# Minibinder design against a Phenylobacterium TonB C-terminal domain-containing protein

Target sequence: MIRRAFTISAILLAVATSAGAAEKDAPAKPNGQYVDLAPVALPIVVDGQVINYVFVSTRLQLSATADVIKLRAKEPYFRDALVRAAHKAPFTDPKDYTVVDVPRLQAVLFREASAIAGGKNIKAAVVTAQTPKQRRGLPKPSTSAAAPQVRP

Starting binder: QLKYYELSRELDRLLRKEMKKRSKSFGLSEEEIKEHNKILKREARDSFKILFKRSKLDPDELEDLAEAYLEQFDEQMEFFRKEYKKKKQ

The predicted pose of the binder on its target:
Amino acid sequence: MIRRAFTISAILLAVATSAGAAEKDAPAKPNGQYVDLAPVALPIVVDGQVINYVFVSTRLQLSATADVIKLRAKEPYFRDALVRAAHKAPFTDPKDYTVVDVPRLQAVLFREASAIAGGKNIKAAVVTAQTPKQRRGLPKPSTSAAAPQVRP
Amino acid sequence: QLKYYELSRELDRLLRKEMKKRSKSFGLSEEEIKEHNKILKREARDSFKILFKRSKLDPDELEDLAEAYLEQFDEQMEFFRKEYKKKKQ
Repeated sequence: MIRRAFTISAILLAVATSAGAAEKDAPAKPNGQYVDLAPVALPIVVDGQVINYVFVSTRLQLSATADVIKLRAKEPYFRDALVRAAHKAPFTDPKDYTVVDVPRLQAVLFREASAIAGGKNIKAAVVTAQTPKQRRGLPKPSTSAAAPQVRP
Repeated sequence: QLKYYELSRELDRLLRKEMKKRSKSFGLSEEEIKEHNKILKREARDSFKILFKRSKLDPDELEDLAEAYLEQFDEQMEFFRKEYKKKKQ
């Protein structure tokens, strides 16, 4: 059970790191200050069921006037806000259950982090890596209806 | 309510056993392990509470949740190890 899943996760982790930000340690050197958040497992929910998890790494880009030491000490609060938001309104991508809805995650994390940091200390929130727990054996996304067709 | 507490206790039991085993393998100090484990345990419990309200978690989904948080634990331990070494150097 857990031992078998751990073995599978180790294999998937090795494969996933070749596709993540790990290949680009510094593709665009940050000119400013930032806070990296520890990676978190975010649920992929379809029809009320958790069908996968995606391990997501994020970075908060700070304004030049931000107190980096103070804000790095708040990493647990930024991470907690992201995890709570992801469980309340999951970042499921309707076209691909192995990734998160990156634009929406970044917008939500930016909002949550700005509320915690105060003022205009946060310039942006960026997903720097994502690794699905499962790449195979997932339900197939609908290819005929990318967006809801329900009218009010 | 009784089902919620039974599943929550089982999740805590699964995580505690594996976290203790994995903490020993990382070579971190007792204080680093203690602090990280408090944060991770709180996150797992809060996430479980939210998911339980939104979906009908069953025993198979509880096991999947536990596996995901143990993998998260491994990645977070490595992340914090690198951060701790940078402060020491």

All structures and binding effects here are model predictions, and experiments might show otherwise.

## Binder helix 2 and the target's helical face

The first design made Arg42Lys in helix 2 of the starting binder, and predicted binding was weaker. Arg42 had formed a salt bridge with target Asp80, despite lying near target Arg84. Lysine keeps the charge but has fewer hydrogen-bond donors. Its contacts could not be judged, because the complex was not placed reliably. The starting binder remained the template, meaning the best design so far and the basis for the next.

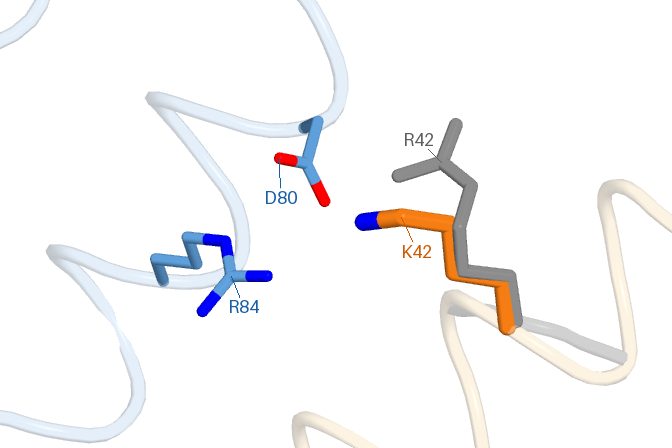
Arg42Lys overlaid on the earlier pose near target Asp80 and Arg84, with the old side chain gray, the new one orange and target residues blue. The close-ups each come from a single predicted structure, whose polar contacts are dashed; the text goes by what most predictions agree on, which may be fewer bonds.

Glu43Gln in helix 2 and Glu75Met in helix 3 came next, and the modelled interface improved. Position 43 gave up a salt bridge with target Arg79 and rested against target Val83. Met75 kept the contact with target Pro39 and also reached Phe55. The pose shifted, and binder Ser47 gained a hydrogen bond to target His87. Uncharged side chains may suit these nonpolar neighbors better, though neither substitution was tested alone. This design became the template.

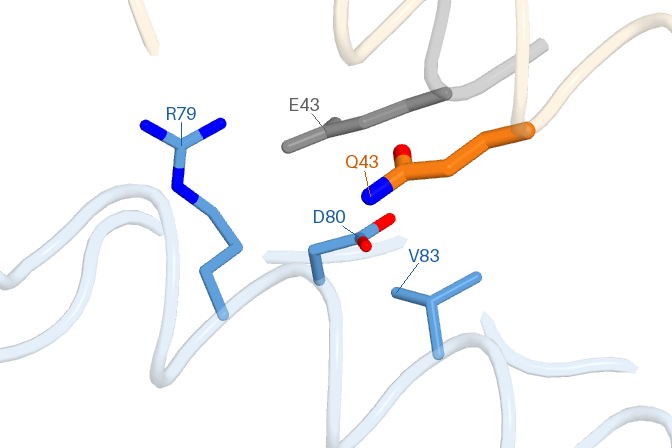
Glu43Gln with target Arg79, Asp80 and Val83.

## Binder helix 3 and the surface around target Pro39

Combining Leu65Ile, Met75Leu and Phe79Tyr left predicted affinity about the same. Ile65 only grazed target Tyr53, where leucine had packed, while Leu75 kept methionine's partners. Tyr79 traded target Leu37 for Leu12 and hydrogen-bonded to the backbone of target Asp36. The pose moved and binder Ser47 lost its hydrogen bond, so gains and losses may have cancelled. The template was kept.

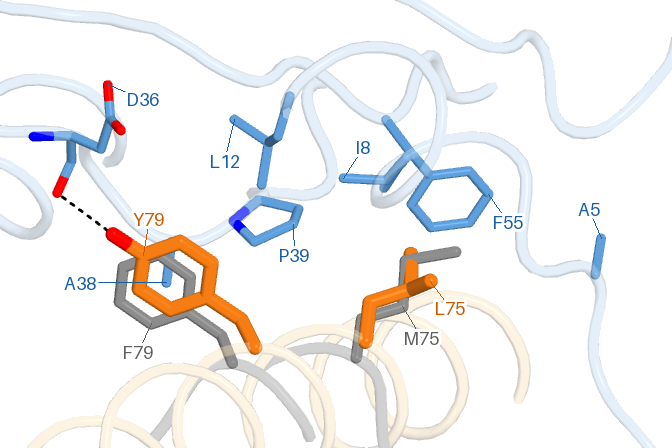
Phe79Tyr and Met75Leu among target residues including Leu12, Asp36, Ala38, Pro39 and Phe55.

With Gln76Asp and Phe79Tyr, predicted affinity decreased sharply. Gln76 had lain against target Ala38 and Pro39, hydrogen-bonding to the Pro39 backbone. Asp76 instead paired with target Arg79. Tyr79 left the target's Asp36–Pro39 stretch, and binder Phe80 lost target Ala38, although binder Gln43 gained a hydrogen bond to target Asp80. Since tyrosine had been tolerated in the previous combination, suspicion falls on aspartate, which is shorter than glutamine and lacks its hydrogen-bond donor. Neither substitution was retained.

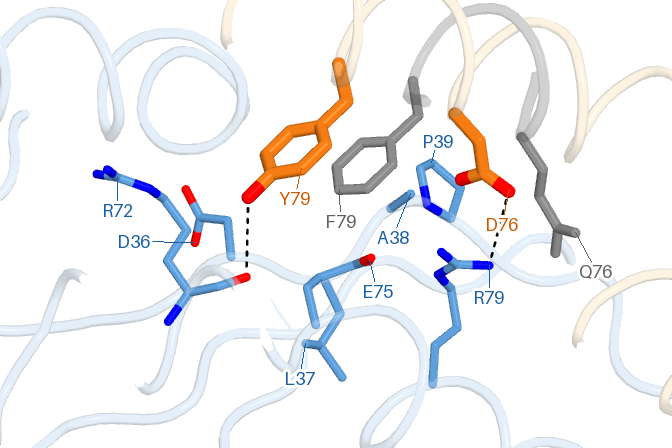
Phe79Tyr and Gln76Asp with the target's Asp36–Pro39 stretch, Arg72, Glu75 and Arg79.

Arg42Lys returned alongside Glu71Met, with little effect on predicted binding. Lys42 lost the salt bridge to target Asp80 and found no lasting partner. Met71, in helix 3, stayed against target Phe55 and added Lys133. Either this packing offset the loss, or Arg42 mattered less in this template than in the starting binder. The template stayed as it was.

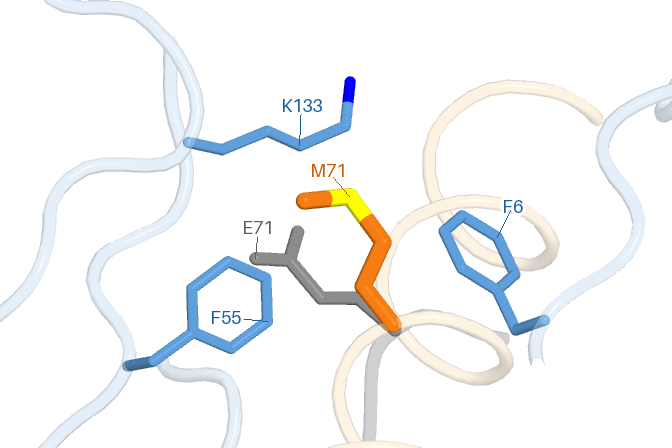
Glu71Met with target Phe6, Phe55 and Lys133, the old binder overlaid on the new pose.

A design carrying Glu35Pro, Glu67Asp and Met75Ala also held the modelled interface about level. Pro35, in helix 2, lost glutamate's contact with target Pro76, while Asp67 preserved the salt bridge to target Lys133. The small Ala75 touched target Pro39 but no longer Phe55. Elsewhere, binder Tyr69 gained a hydrogen bond to target His87 and binder Glu71 paired with target Lys133, perhaps compensating. None of these substitutions was carried forward.

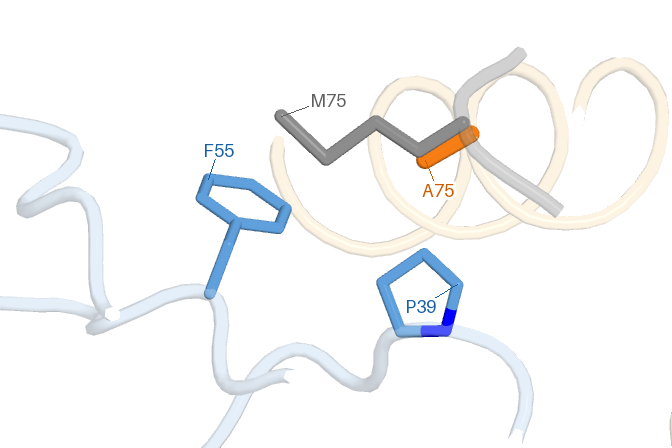
Met75Ala beside target Pro39 and Phe55.

Gln72Glu made no appreciable difference to predicted affinity. Like glutamine, glutamate lay against target Val40, Ala41 and Phe55 and hydrogen-bonded to the Ala41 backbone, although binder Gln76 lost its packing against target Pro39. The two side chains share a shape and can both accept hydrogen bonds, which probably explains the tolerance. The template kept glutamine.

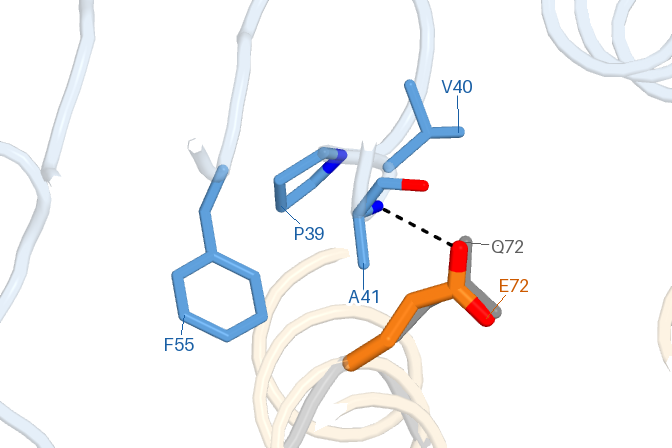
Gln72Glu with target Pro39, Val40, Ala41 and Phe55, the old binder overlaid on the new pose.

## Around target Lys88 and along the length of binder helix 3

Together, Arg54Lys, Leu65Phe and Lys85Glu were predicted to boost binding. In helix 2, Arg54 had only brushed target Val45 and Gly48, whereas Lys54 lay against target Lys88 and hydrogen-bonded to its backbone. Phe65 made little contact with target Tyr53, and position 85 had no stable target partner before or after. Binder Leu51 gained packing against target Pro43, while Ser47 lost its hydrogen bond. The contacts of Lys54 and Leu51 are plausible sources of the gain, but no substitution was isolated. All three entered the template.

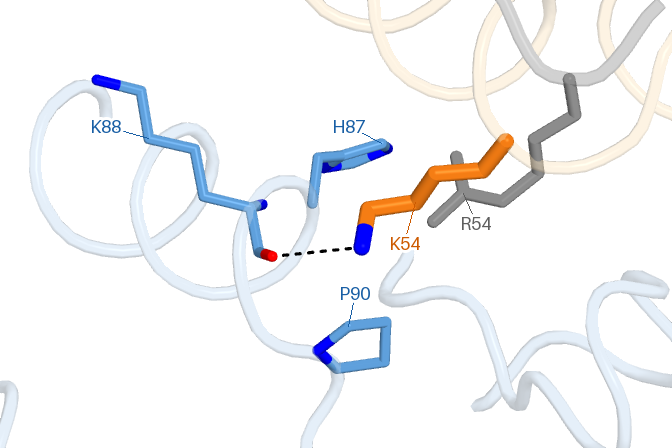
Arg54Lys near target His87, Lys88 and Pro90, the old binder overlaid on the new pose.

After Glu78Ala, predicted binding was essentially unchanged. Glutamate had no persistent contact with the target, and alanine touched target Leu12. A methyl group buries little surface, which may be why the contact added nothing clear. The substitution was not adopted.

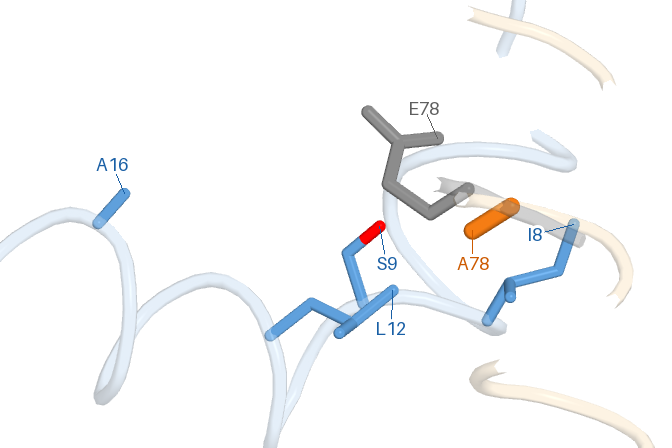
Glu78Ala with target Ile8, Ser9, Leu12 and Ala16.

Ala68Asp was predicted to diminish binding. Aspartate kept alanine's contacts with target Tyr53 and Lys133 and added a salt bridge to that lysine, as did binder Glu71. The pose shifted, however, and binder Leu51 lost target Pro43, while Ser47 regained its hydrogen bond. Crowding a larger, charged group against the tyrosine may have cost more than the new polar contacts returned. Alanine stayed in the template.

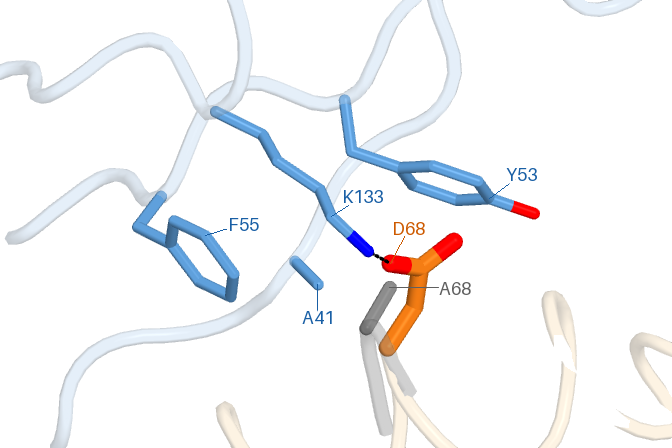
Ala68Asp with target Ala41, Tyr53, Phe55 and Lys133.

Lys86Arg, near the end of helix 3, had no clear effect on the modelled interface. Both side chains are positive and neither engaged the target consistently, so the position appeared peripheral. The template kept lysine.

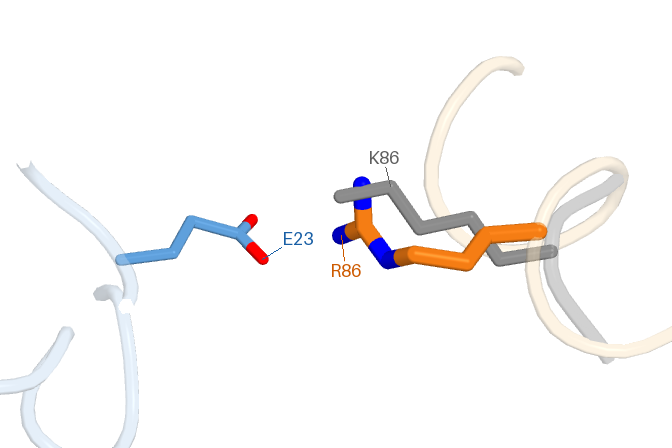
Lys86Arg shown with target Glu23.

The modelled interface deteriorated with Phe65Met, Ala68Leu and Phe79Met. Met65 lost the faint contact with target Tyr53, while Leu68 added target Ala41 and Phe55 to alanine's partners. Met79 touched only target Ala38, where the ring had spanned Asp36 to Pro39. The pose shifted, and binder Glu71 replaced Glu67 in pairing with target Lys133. Binder Asp46 also lost its salt bridge to target Arg84, and binder Ile50 lost target Lys88. Extra bulk at 68 and the missing ring at 79 could both have contributed. The template was unchanged.

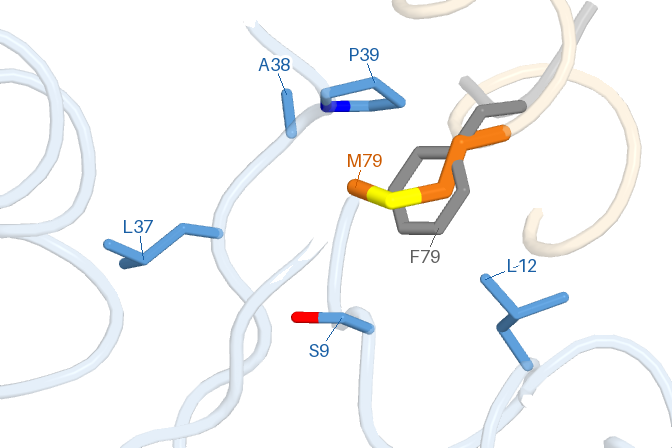
Phe79Met with target Ser9, Leu12, Leu37, Ala38 and Pro39, the old binder overlaid on the new pose.

## The regions near target Asp80 and Lys133

With Ile39Arg in helix 2, predicted affinity increased. Isoleucine had hardly reached target Pro76. The longer arginine lay against Pro76 and formed a salt bridge with target Asp80, and binder Ser47 again hydrogen-bonded to target His87. Arginine's reach and positive tip appear to match this spot, where a nonpolar ring sits near an acid. This design became the template.

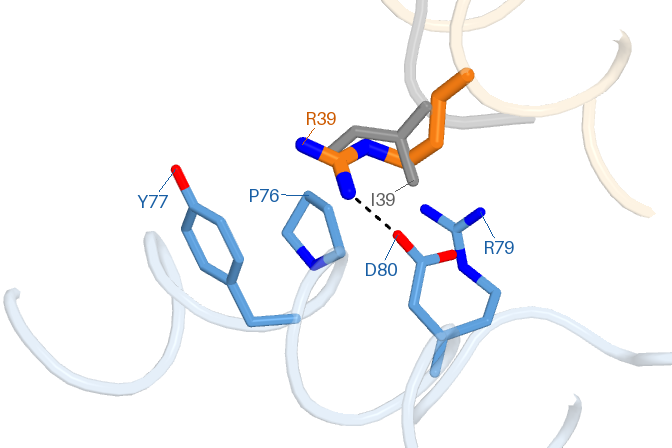
Ile39Arg with target Pro76, Tyr77, Arg79 and Asp80.

Predicted binding was weaker after Arg39Phe. Phenylalanine lost the salt bridge and the packing against target Pro76, only skimming target Arg79 and Asp80 in a shifted pose. Taken with the isoleucine result, this suggested that hydrophobic bulk alone did not suit the site. Arg39 was retained.

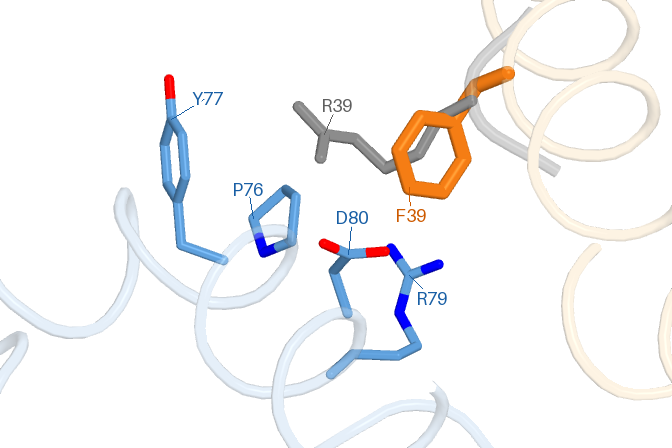
Arg39Phe with target Pro76, Tyr77, Arg79 and Asp80.

His36Glu combined with Ala68Asp was predicted to diminish binding greatly. In helix 2, His36 had just grazed target Arg79. Glu36 formed a salt bridge with it but also came close to the like charge of target Glu75. Asp68 again lay against target Tyr53 and paired with Lys133, while binder Glu67 lost its bridge to that lysine. Asp68 had already been unfavorable alone, and repulsion at position 36 may have deepened the loss. Neither was kept.

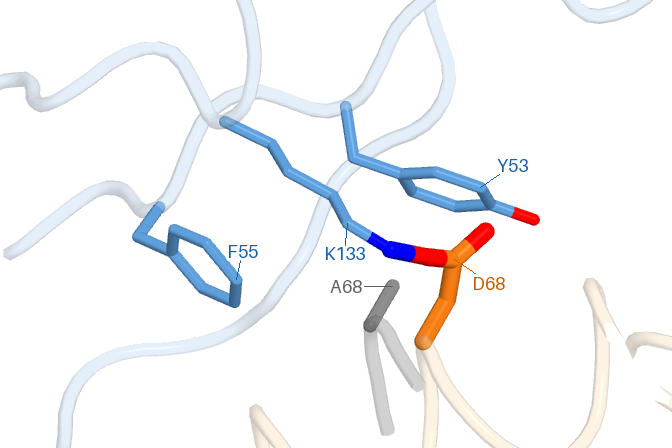
Ala68Asp with target Tyr53, Phe55 and Lys133.

## The whole interface

The best design overall carried Ile39Arg, Glu43Gln, Arg54Lys, Leu65Phe, Glu75Met and Lys85Glu. Its predicted binding was far stronger than that of the starting binder, and its interface was modelled with confidence.

Final binder: QLKYYELSRELDRLLRKEMKKRSKSFGLSEEEIKEHNKRLKRQARDSFKILFKKSKLDPDELEDFAEAYLEQFDMQMEFFRKEYEKKKQ

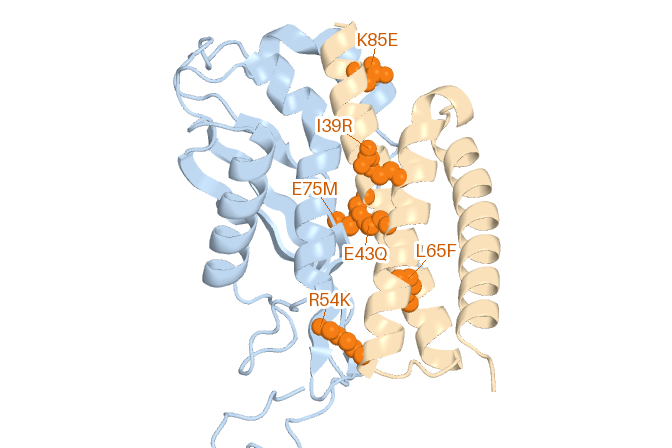
The final complex, with the target pale blue, the binder pale orange and side chains that differ from the start as orange spheres.

On binder helix 2, the predictions favor a long, positive side chain at 39, facing target Pro76 and Asp80. The best design also has a neutral Gln43 against target Val83, nonpolar Ile50 and Leu51 around target His87, and Lys54 reaching the target Lys88 backbone. The substitutions at 43 and 54 were tested only in combinations.

On helix 3, they favor a small residue at 68 against target Tyr53 and an acid at 67 for target Lys133. Position 72 takes glutamine or glutamate to meet the target Ala41 backbone. Results from combinations support a nonpolar residue at 75, glutamine at 76 and an aromatic ring at 79, which together cover the target's Asp36–Pro39 stretch.

The predictions argue against aspartate at 68 and phenylalanine at 39, and less directly against acids at 36 and 76. A new salt bridge was not enough to raise predicted affinity when it came at the expense of existing packing or backbone hydrogen bonds.